A tryptophan lying on a strand, beside a helix rich in glutamates, marks this site on the DUF6883 domain-containing protein from Thermus. The binder was a nanobody. All structures and outcomes here were computed, and none was confirmed by experiment.

Target sequence: MALGFSPEAPEALEEALLRHTEEAEEVARRPGFLGQGLVLVLRGPLRGPRREVLLQSVWYLEEEGAAARLVTAYPWRGR

Starting nanobody: QVQLQESGGGLVQPGGSLRLSCAASGTISRLSLMGWYRQAPGKERELVASIGSRRLKRYAESVEGRFTISRDNVKNTLYLQMNSLKPEDTAMYYCRDYSSGSWGQGTQVTVSS

The predicted pose of the binder on its target:
């Protein structure tokens, strides 16, 4: 793994994603499919044990205050 | 430094409910990302639920739909409402503040018929 995460310790990646959601900038917020729920797009660092990358992550919530589910995430290359 | 105190654990029958509380005190600048973990005998400590400053909530698959995490920022208190409890929910439950890295001492939840 380029960032240093181990498949044997998945909790480290989960914690890094949680911290990413706190540090990231919200770059978009829109209604979900067929107007259902809420989609949040966040962009910010994902810090691994060895290095960090700039990550864009997309989250779905059935409504404000509901559990967030990760839809997709990928390294973001500015511009 | 942040000090965390859990309460609300106890013995309950299957199908019952409990509400855990975690009071934060000490040097608190801002509580942002917090969570509940649990550890059953012979198992690794696992994340049960988390809540961030955007009120983004995450749940372990095994508790989603039954447990609800929430917090009161005026009282600096984190809550876990646990409904439809099962024997497999038996564990020591811990509160964590990610900013400080602090843990509480835990509160025991025991679900038995």
């Amino acid at each position: 793994m380029a960032l240093g995460f181990s498949p044997e310790a998945p909790e480290a990646l989960e914690e890094a994603l949680l911290r990413h959601t706190e540090e990231a900038e919200e770059v978009a917020r829109r209604p979900g499919f067929l107007g259902q729920g809420l989609v949040l797009v966040l962009r910010g660092p994902l810090r691994g044990p060895r290095r960090e990358v700039l990550l864009q992550s997309v989250w779905y919530l059935e409504e404000e205050g509901a559990a967030a589910r990760l839809v997709t995430a990928y390294p973001w290359r500015g511009r | 430094q942040v000090q965390l105190q859990e309460s609300g654990g106890g013995l309950v029958q299957p199908g019952g409910s409990l509400r855990l509380s975690c009071a934060a005190s000490g040097t608190i600048s801002r509580l942002s990302l917090m969570g509940w973990y649990r550890q059953a005998p012979g198992k690794e400590r696992e994340l049960v639920a988390s809540i961030g400053s955007r009120r983004l909530k995450r749940y372990a698959e095994s508790v989603e739909g039954r447990f609800t995490i929430s917090r009161d920022n005026v009282k600096n208190t984190l809550y876990l409402q646990m409904n439809s409890l099962k024997p497999e929910d038996t564990a020591m439950y811990y509160c964590r503040d990610y900013s400080s890295g602090s843990w509480g001492q835990g509160t025991q939840v025991t679900v038995s018929s």

Numbering runs sequentially along each chain, with no antibody scheme. At the start, the binder's CDR2 loop reached that tryptophan, Trp59, along with the target's helix and its loop from Gly65 to Ala68. CDR1 and CDR3 met the helix between Glu15 and Glu22. Each trial was compared with the baseline, meaning the best design so far.

Trial 1 made S53Y+R54K in CDR2, and the variant lost predicted affinity. Ser53 had hydrogen-bonded to target Glu22, while Arg54 had bonded to the target backbone at Thr21 and Ala24 and leaned on Leu42. The variant could not be placed reliably. Tyrosine's bulk or lysine's more limited hydrogen bonding may have been responsible.

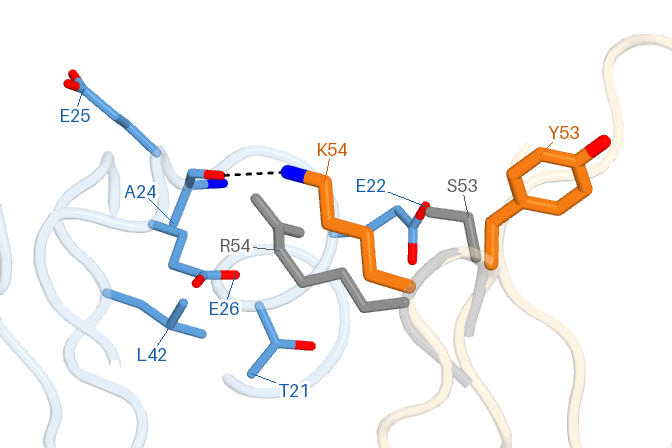
S53Y+R54K is shown with old side chains in gray, new ones in orange, and target residues including Thr21, Glu22 and Ala24 in blue. Only one of the repeated predictions is pictured each time, with dashes for its possible hydrogen bonds; the text follows the consensus of the predictions, so the two can differ.

Trial 2 paired S32F+R58L, and with both included the binder was expected to track the baseline closely. In CDR1, Phe32 rested against target Glu22, which serine had only grazed. In CDR2, Leu58 kept arginine's packing on target Leu18 and Trp59 but lost its hydrogen bond to the Ala68 backbone. Binder Tyr98 also stopped packing against target Arg19. Gains and losses may have cancelled, and neither swap was kept.

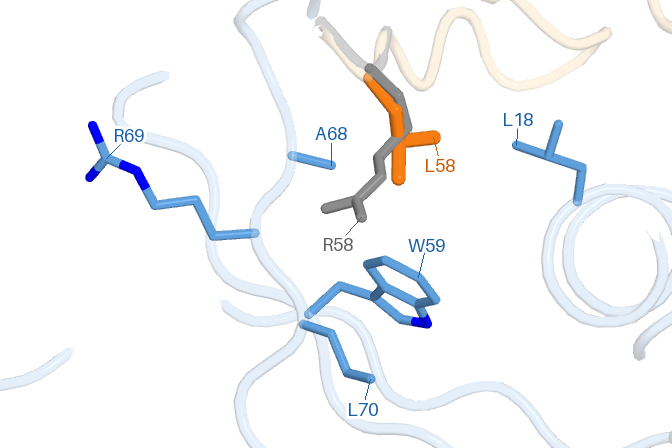
R58L is shown with target Leu18, Trp59 and Ala68.

Trial 3 swapped Y98F into CDR3, which boosted predicted binding. Like tyrosine, phenylalanine lay against target Glu15 and Arg19 and hydrogen-bonded to Arg19 through its backbone. These unchanged contacts did not explain the gain, though they suggested that the hydroxyl was dispensable. Y98F entered the baseline.

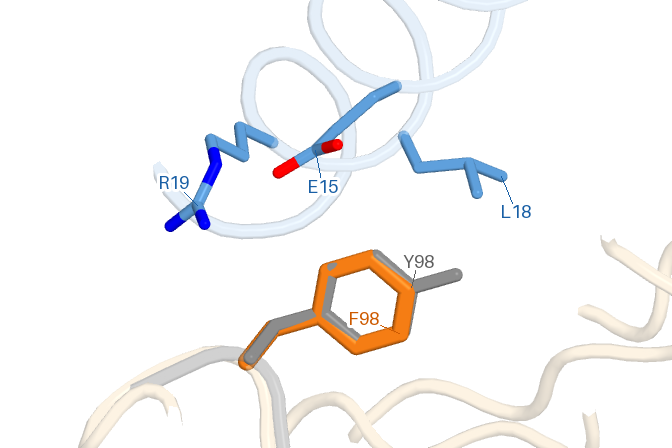
Y98F is shown beside target Glu15, Leu18 and Arg19.

In trial 4, the K57T variant lost modelled affinity. Lys57 in CDR2 had touched target Gly65 and hydrogen-bonded to its backbone. Threonine bonded to the target backbone at Ala66 and Ala67 instead, preserving the main-chain pairing with Ala68. The nearer bonds apparently did not make up for lysine's reach, and Lys57 stayed.

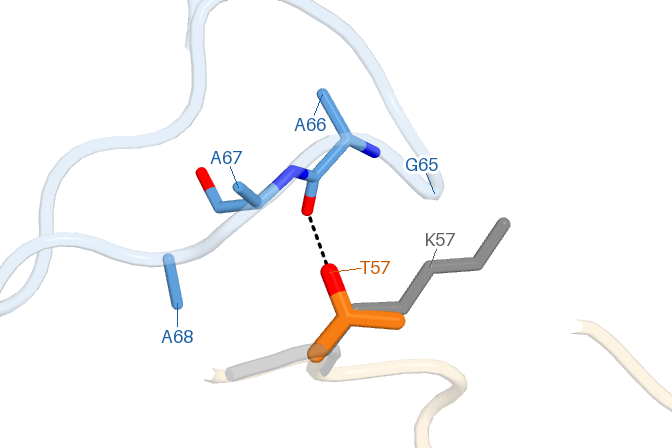
K57T is shown along target Gly65 to Ala68.

Trial 5 introduced R58K, with which the binder was predicted to underperform the baseline. In the baseline's structure, Arg58 now formed a salt bridge with target Glu14, lay against Leu18, Trp59 and Ala68, and bonded to the Ala68 backbone. Lysine retained only the Leu18 and Trp59 packing. Positive charge alone seemed insufficient, perhaps because arginine's broad guanidinium group can engage separate partners at once.

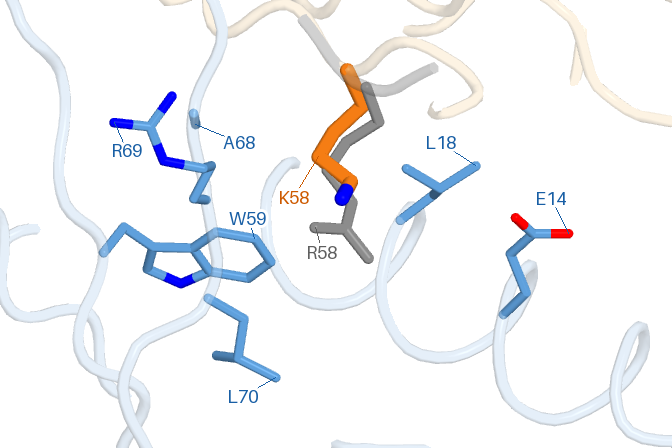
R58K is shown among target Glu14, Leu18, Trp59 and Ala68.

Trial 6 put L56P+K57V into CDR2, severely impairing predicted binding. Leu56 had nestled among target Thr21, Leu40, Leu61 and Ala68, while Lys57 had held the target loop. No dependable arrangement emerged for the variant. Proline restricts the backbone and valine's side chain cannot hydrogen-bond, so either could have unsettled this stretch.

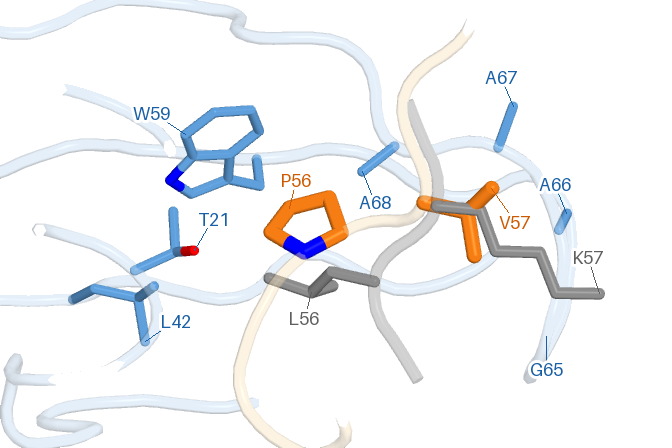
L56P+K57V is laid onto the earlier design's pose, near target Thr21, Trp59, Gly65 and Ala68.

In trial 7, the R54Q variant suffered a large loss of computed affinity. Arg54 had bonded to the target backbone at Thr21 and Ala24, and with glutamine the binder's placement became uncertain. Glutamine can donate hydrogen bonds too, but being shorter and neutral, it probably served those backbone oxygens less well.

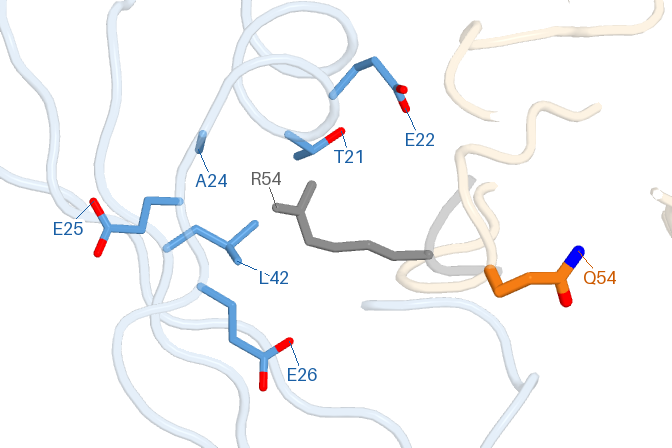
R54Q is shown with target Thr21, Ala24 and Leu42.

Trial 8 made F98E, and a binder carrying it was expected to fall far below the baseline. The Phe98 ring had covered target Glu15 and Arg19, whereas the variant gave no trustworthy contacts to inspect. Glutamate removed the aromatic surface and may have brought a negative charge too near Glu15.

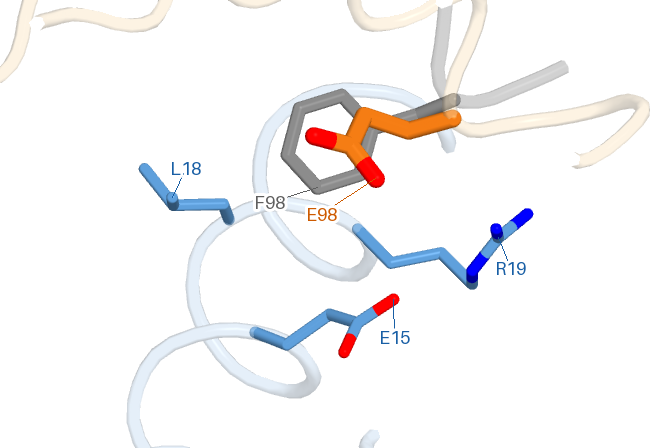
F98E is shown next to target Glu15, Leu18 and Arg19.

Trial 9 swapped in R58S, which sharply weakened modelled binding. Arginine had spanned target Glu14, Leu18, Trp59 and Ala68, and the serine variant found no convincing fit. Serine was probably too short to supply even the packing that leucine and lysine had preserved.

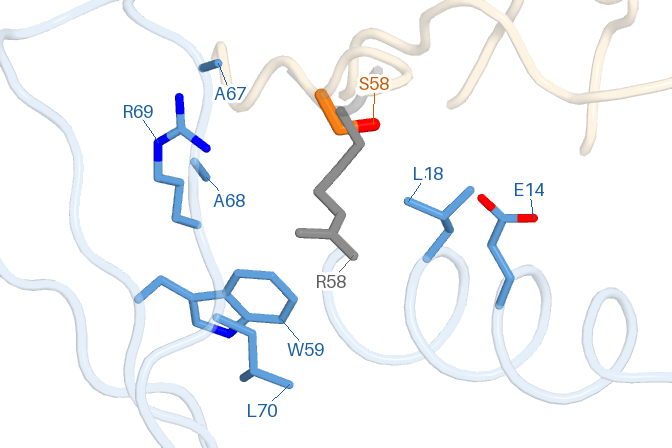
R58S is shown with target Glu14, Leu18, Trp59 and Ala68.

In trial 10, the L33I+K57T variant lost a great deal of predicted affinity. Leu33 in CDR1 had sat against Leu18, Arg19 and Glu22 on the target helix, and Lys57 had reached target Gly65. The new complex was too uncertain to read. K57T alone had cost less, which suggested that isoleucine, branching closer to the backbone, added a penalty in this combination.

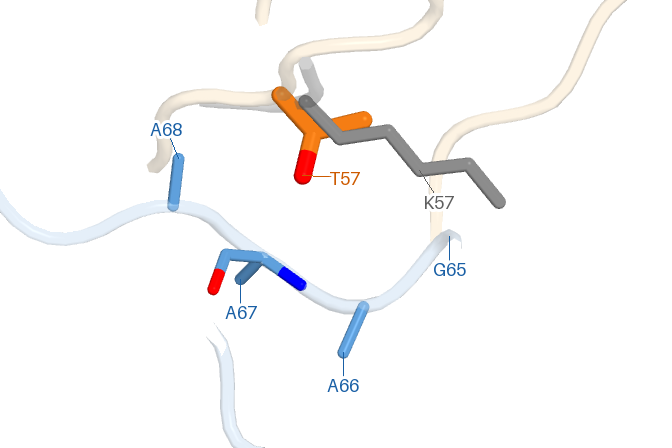
K57T is shown beside target Gly65, Ala66, Ala67 and Ala68.

Trial 11 combined G52N+R55L in CDR2, and with this pair the binder was predicted to outbind the baseline by a wide margin. Gly52 had scarcely met target Glu22, whereas Asn52 hydrogen-bonded to both the backbone and side chain of target Thr21. Leu55 gave up arginine's salt bridge with target Glu64 and found no lasting partner. The new amide, able to donate and accept hydrogen bonds, offered a plausible explanation, but neither swap was tested alone. Both joined Y98F in the baseline.

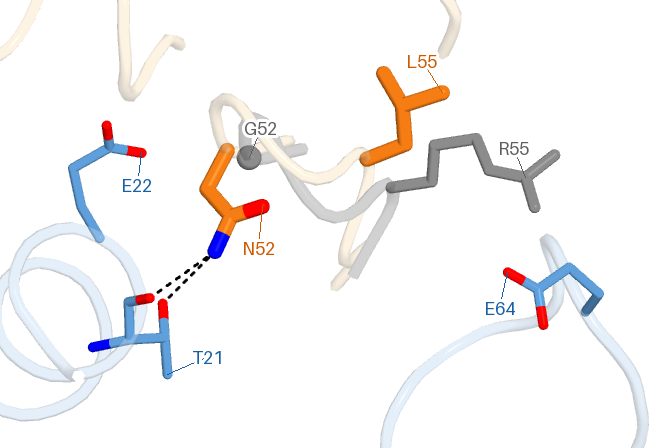
G52N+R55L is shown with target Thr21, Glu22 and Glu64.

Trial 12 brought S50G+L56R into CDR2, greatly impairing computed binding. Ser50 had touched target Leu18, and Leu56 had rested on target Leu40 and Ala68. The variant had no well-defined position on the target. Glycine removed a small packing surface and arginine brought charge to a nonpolar patch, and either might have caused the loss.

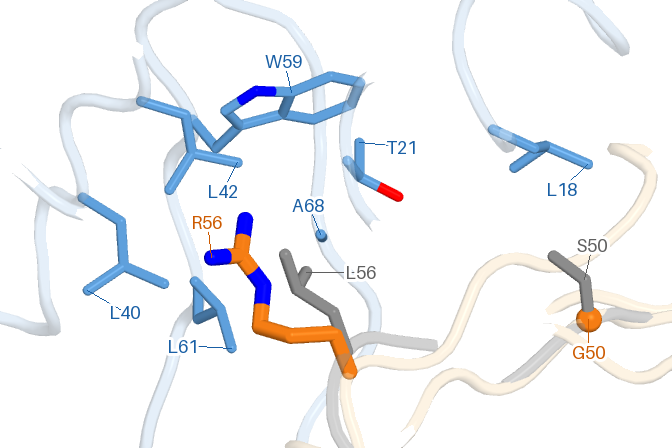
S50G+L56R is overlaid on the earlier design's pose, near target Leu18, Leu40 and Ala68.

In trial 13, the R58I+F98E variant dropped steeply in predicted affinity. Ile58 still met target Leu18 and Trp59 but lost Glu14 and Ala68. Glu98 kept the backbone hydrogen bond to target Arg19 and traded the ring's packing for a salt bridge with that residue. Elsewhere, binder Leu47 gained contact with target Leu18, and binder Arg54 bonded to the backbone of target Glu22. These additions apparently could not replace what arginine and phenylalanine had supplied.

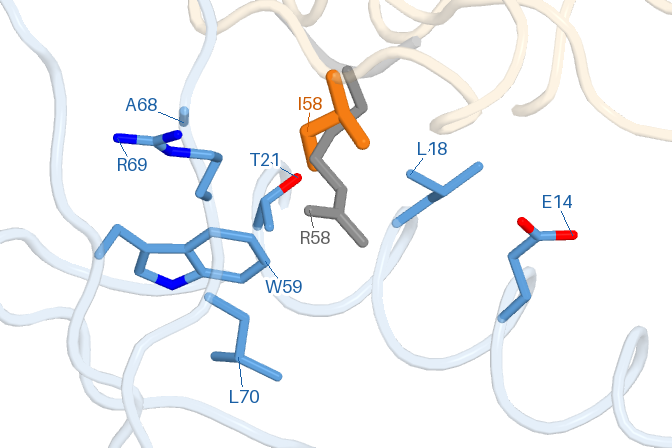
R58I is shown among target Glu14, Leu18, Trp59 and Ala68.

Trial 14 made S50R, with which the binder was expected to trail the baseline badly. Serine had fitted against target Leu18, and the arginine variant could not be positioned with confidence. A long, charged side chain probably had too little room beside that leucine.

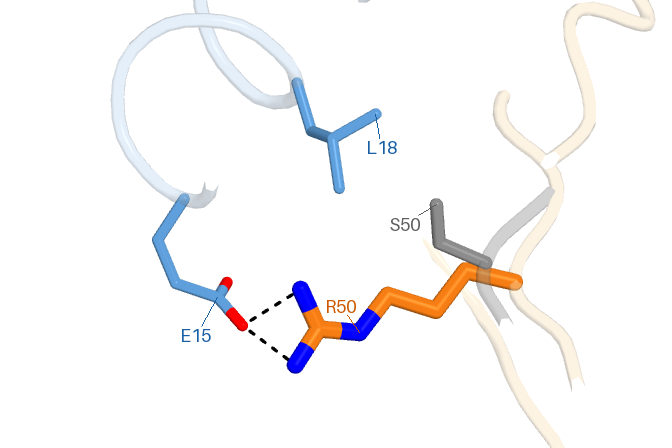
S50R is shown near target Glu15 and Leu18.

Trial 15 swapped in L33E+R58V, which strongly reduced modelled binding. Leu33 had lain on the target helix and Arg58 had linked helix, strand and loop, but the variant yielded no reliable complex. Glutamate may have been repelled by target Glu22, and valine lacked arginine's length and polar tip. Their effects could not be separated.

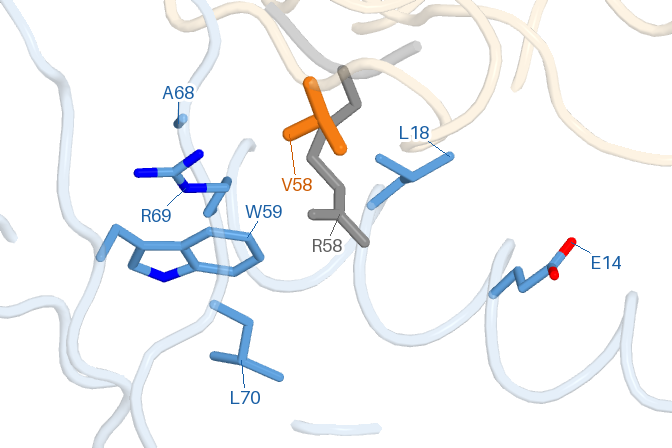
R58V is shown beside target Glu14, Leu18, Trp59 and Ala68.

In trial 16, the L33T variant lost much of its predicted affinity. Threonine exchanged leucine's packing against target Leu18, Arg19 and Glu22 for hydrogen bonds to Glu22. Binder Tyr37 and Arg54 gained bonds to target Glu15 and the Glu22 backbone, respectively, while binder Arg58 lost its packing on target Ala68, as did binder Phe98 on Glu15. Added hydrogen bonds seemed a poor substitute for close nonpolar contact here.

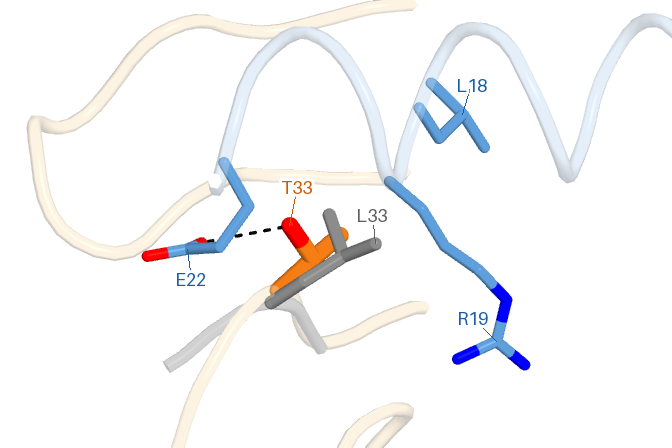
L33T is shown with target Leu18, Arg19 and Glu22.

The best design overall came from trial 11 and carried G52N+R55L+Y98F. It was predicted to bind far better than the start, with moderate confidence in the modelled interface.

Final nanobody: QVQLQESGGGLVQPGGSLRLSCAASGTISRLSLMGWYRQAPGKERELVASINSRLLKRYAESVEGRFTISRDNVKNTLYLQMNSLKPEDTAMYYCRDFSSGSWGQGTQVTVSS

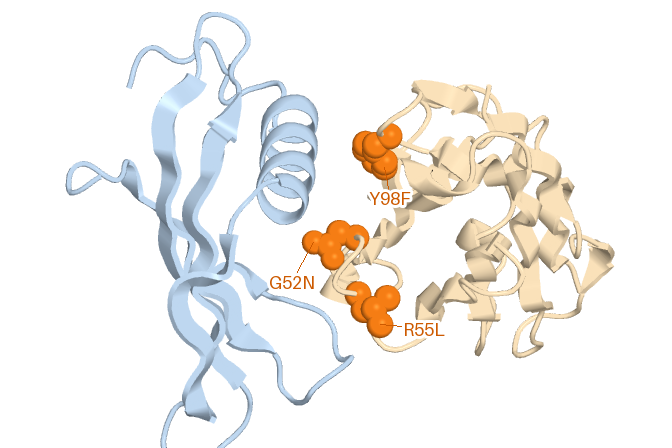
The whole final complex is shown with the target in pale blue, the binder in pale orange and the side chains of G52N+R55L+Y98F as orange spheres.

Along the target helix, the predictions favored nonpolar packing despite the surrounding charges: leucine at binder position 33 and phenylalanine at 98, with a small serine at 50 beside target Leu18. Near target Trp59 they favored arginine at binder position 58, which combined packing with bonds to Glu14 and the Ala68 backbone. Leucine there held level only in a trial that also included S32F.

Elsewhere in CDR2, they favored side chains able to hydrogen-bond to the target backbone, namely Arg54, Lys57 and Asn52, the last tested only alongside Leu55. Ser53 supplied hydrogen bonding to target Glu22 and Leu56 covered a nonpolar patch, though neither was varied alone. The swaps to avoid, on these predictions, were shorter side chains at binder positions 54, 57 and 58, a polar residue at 33, an acid at 98, and a bulky, charged residue at 50.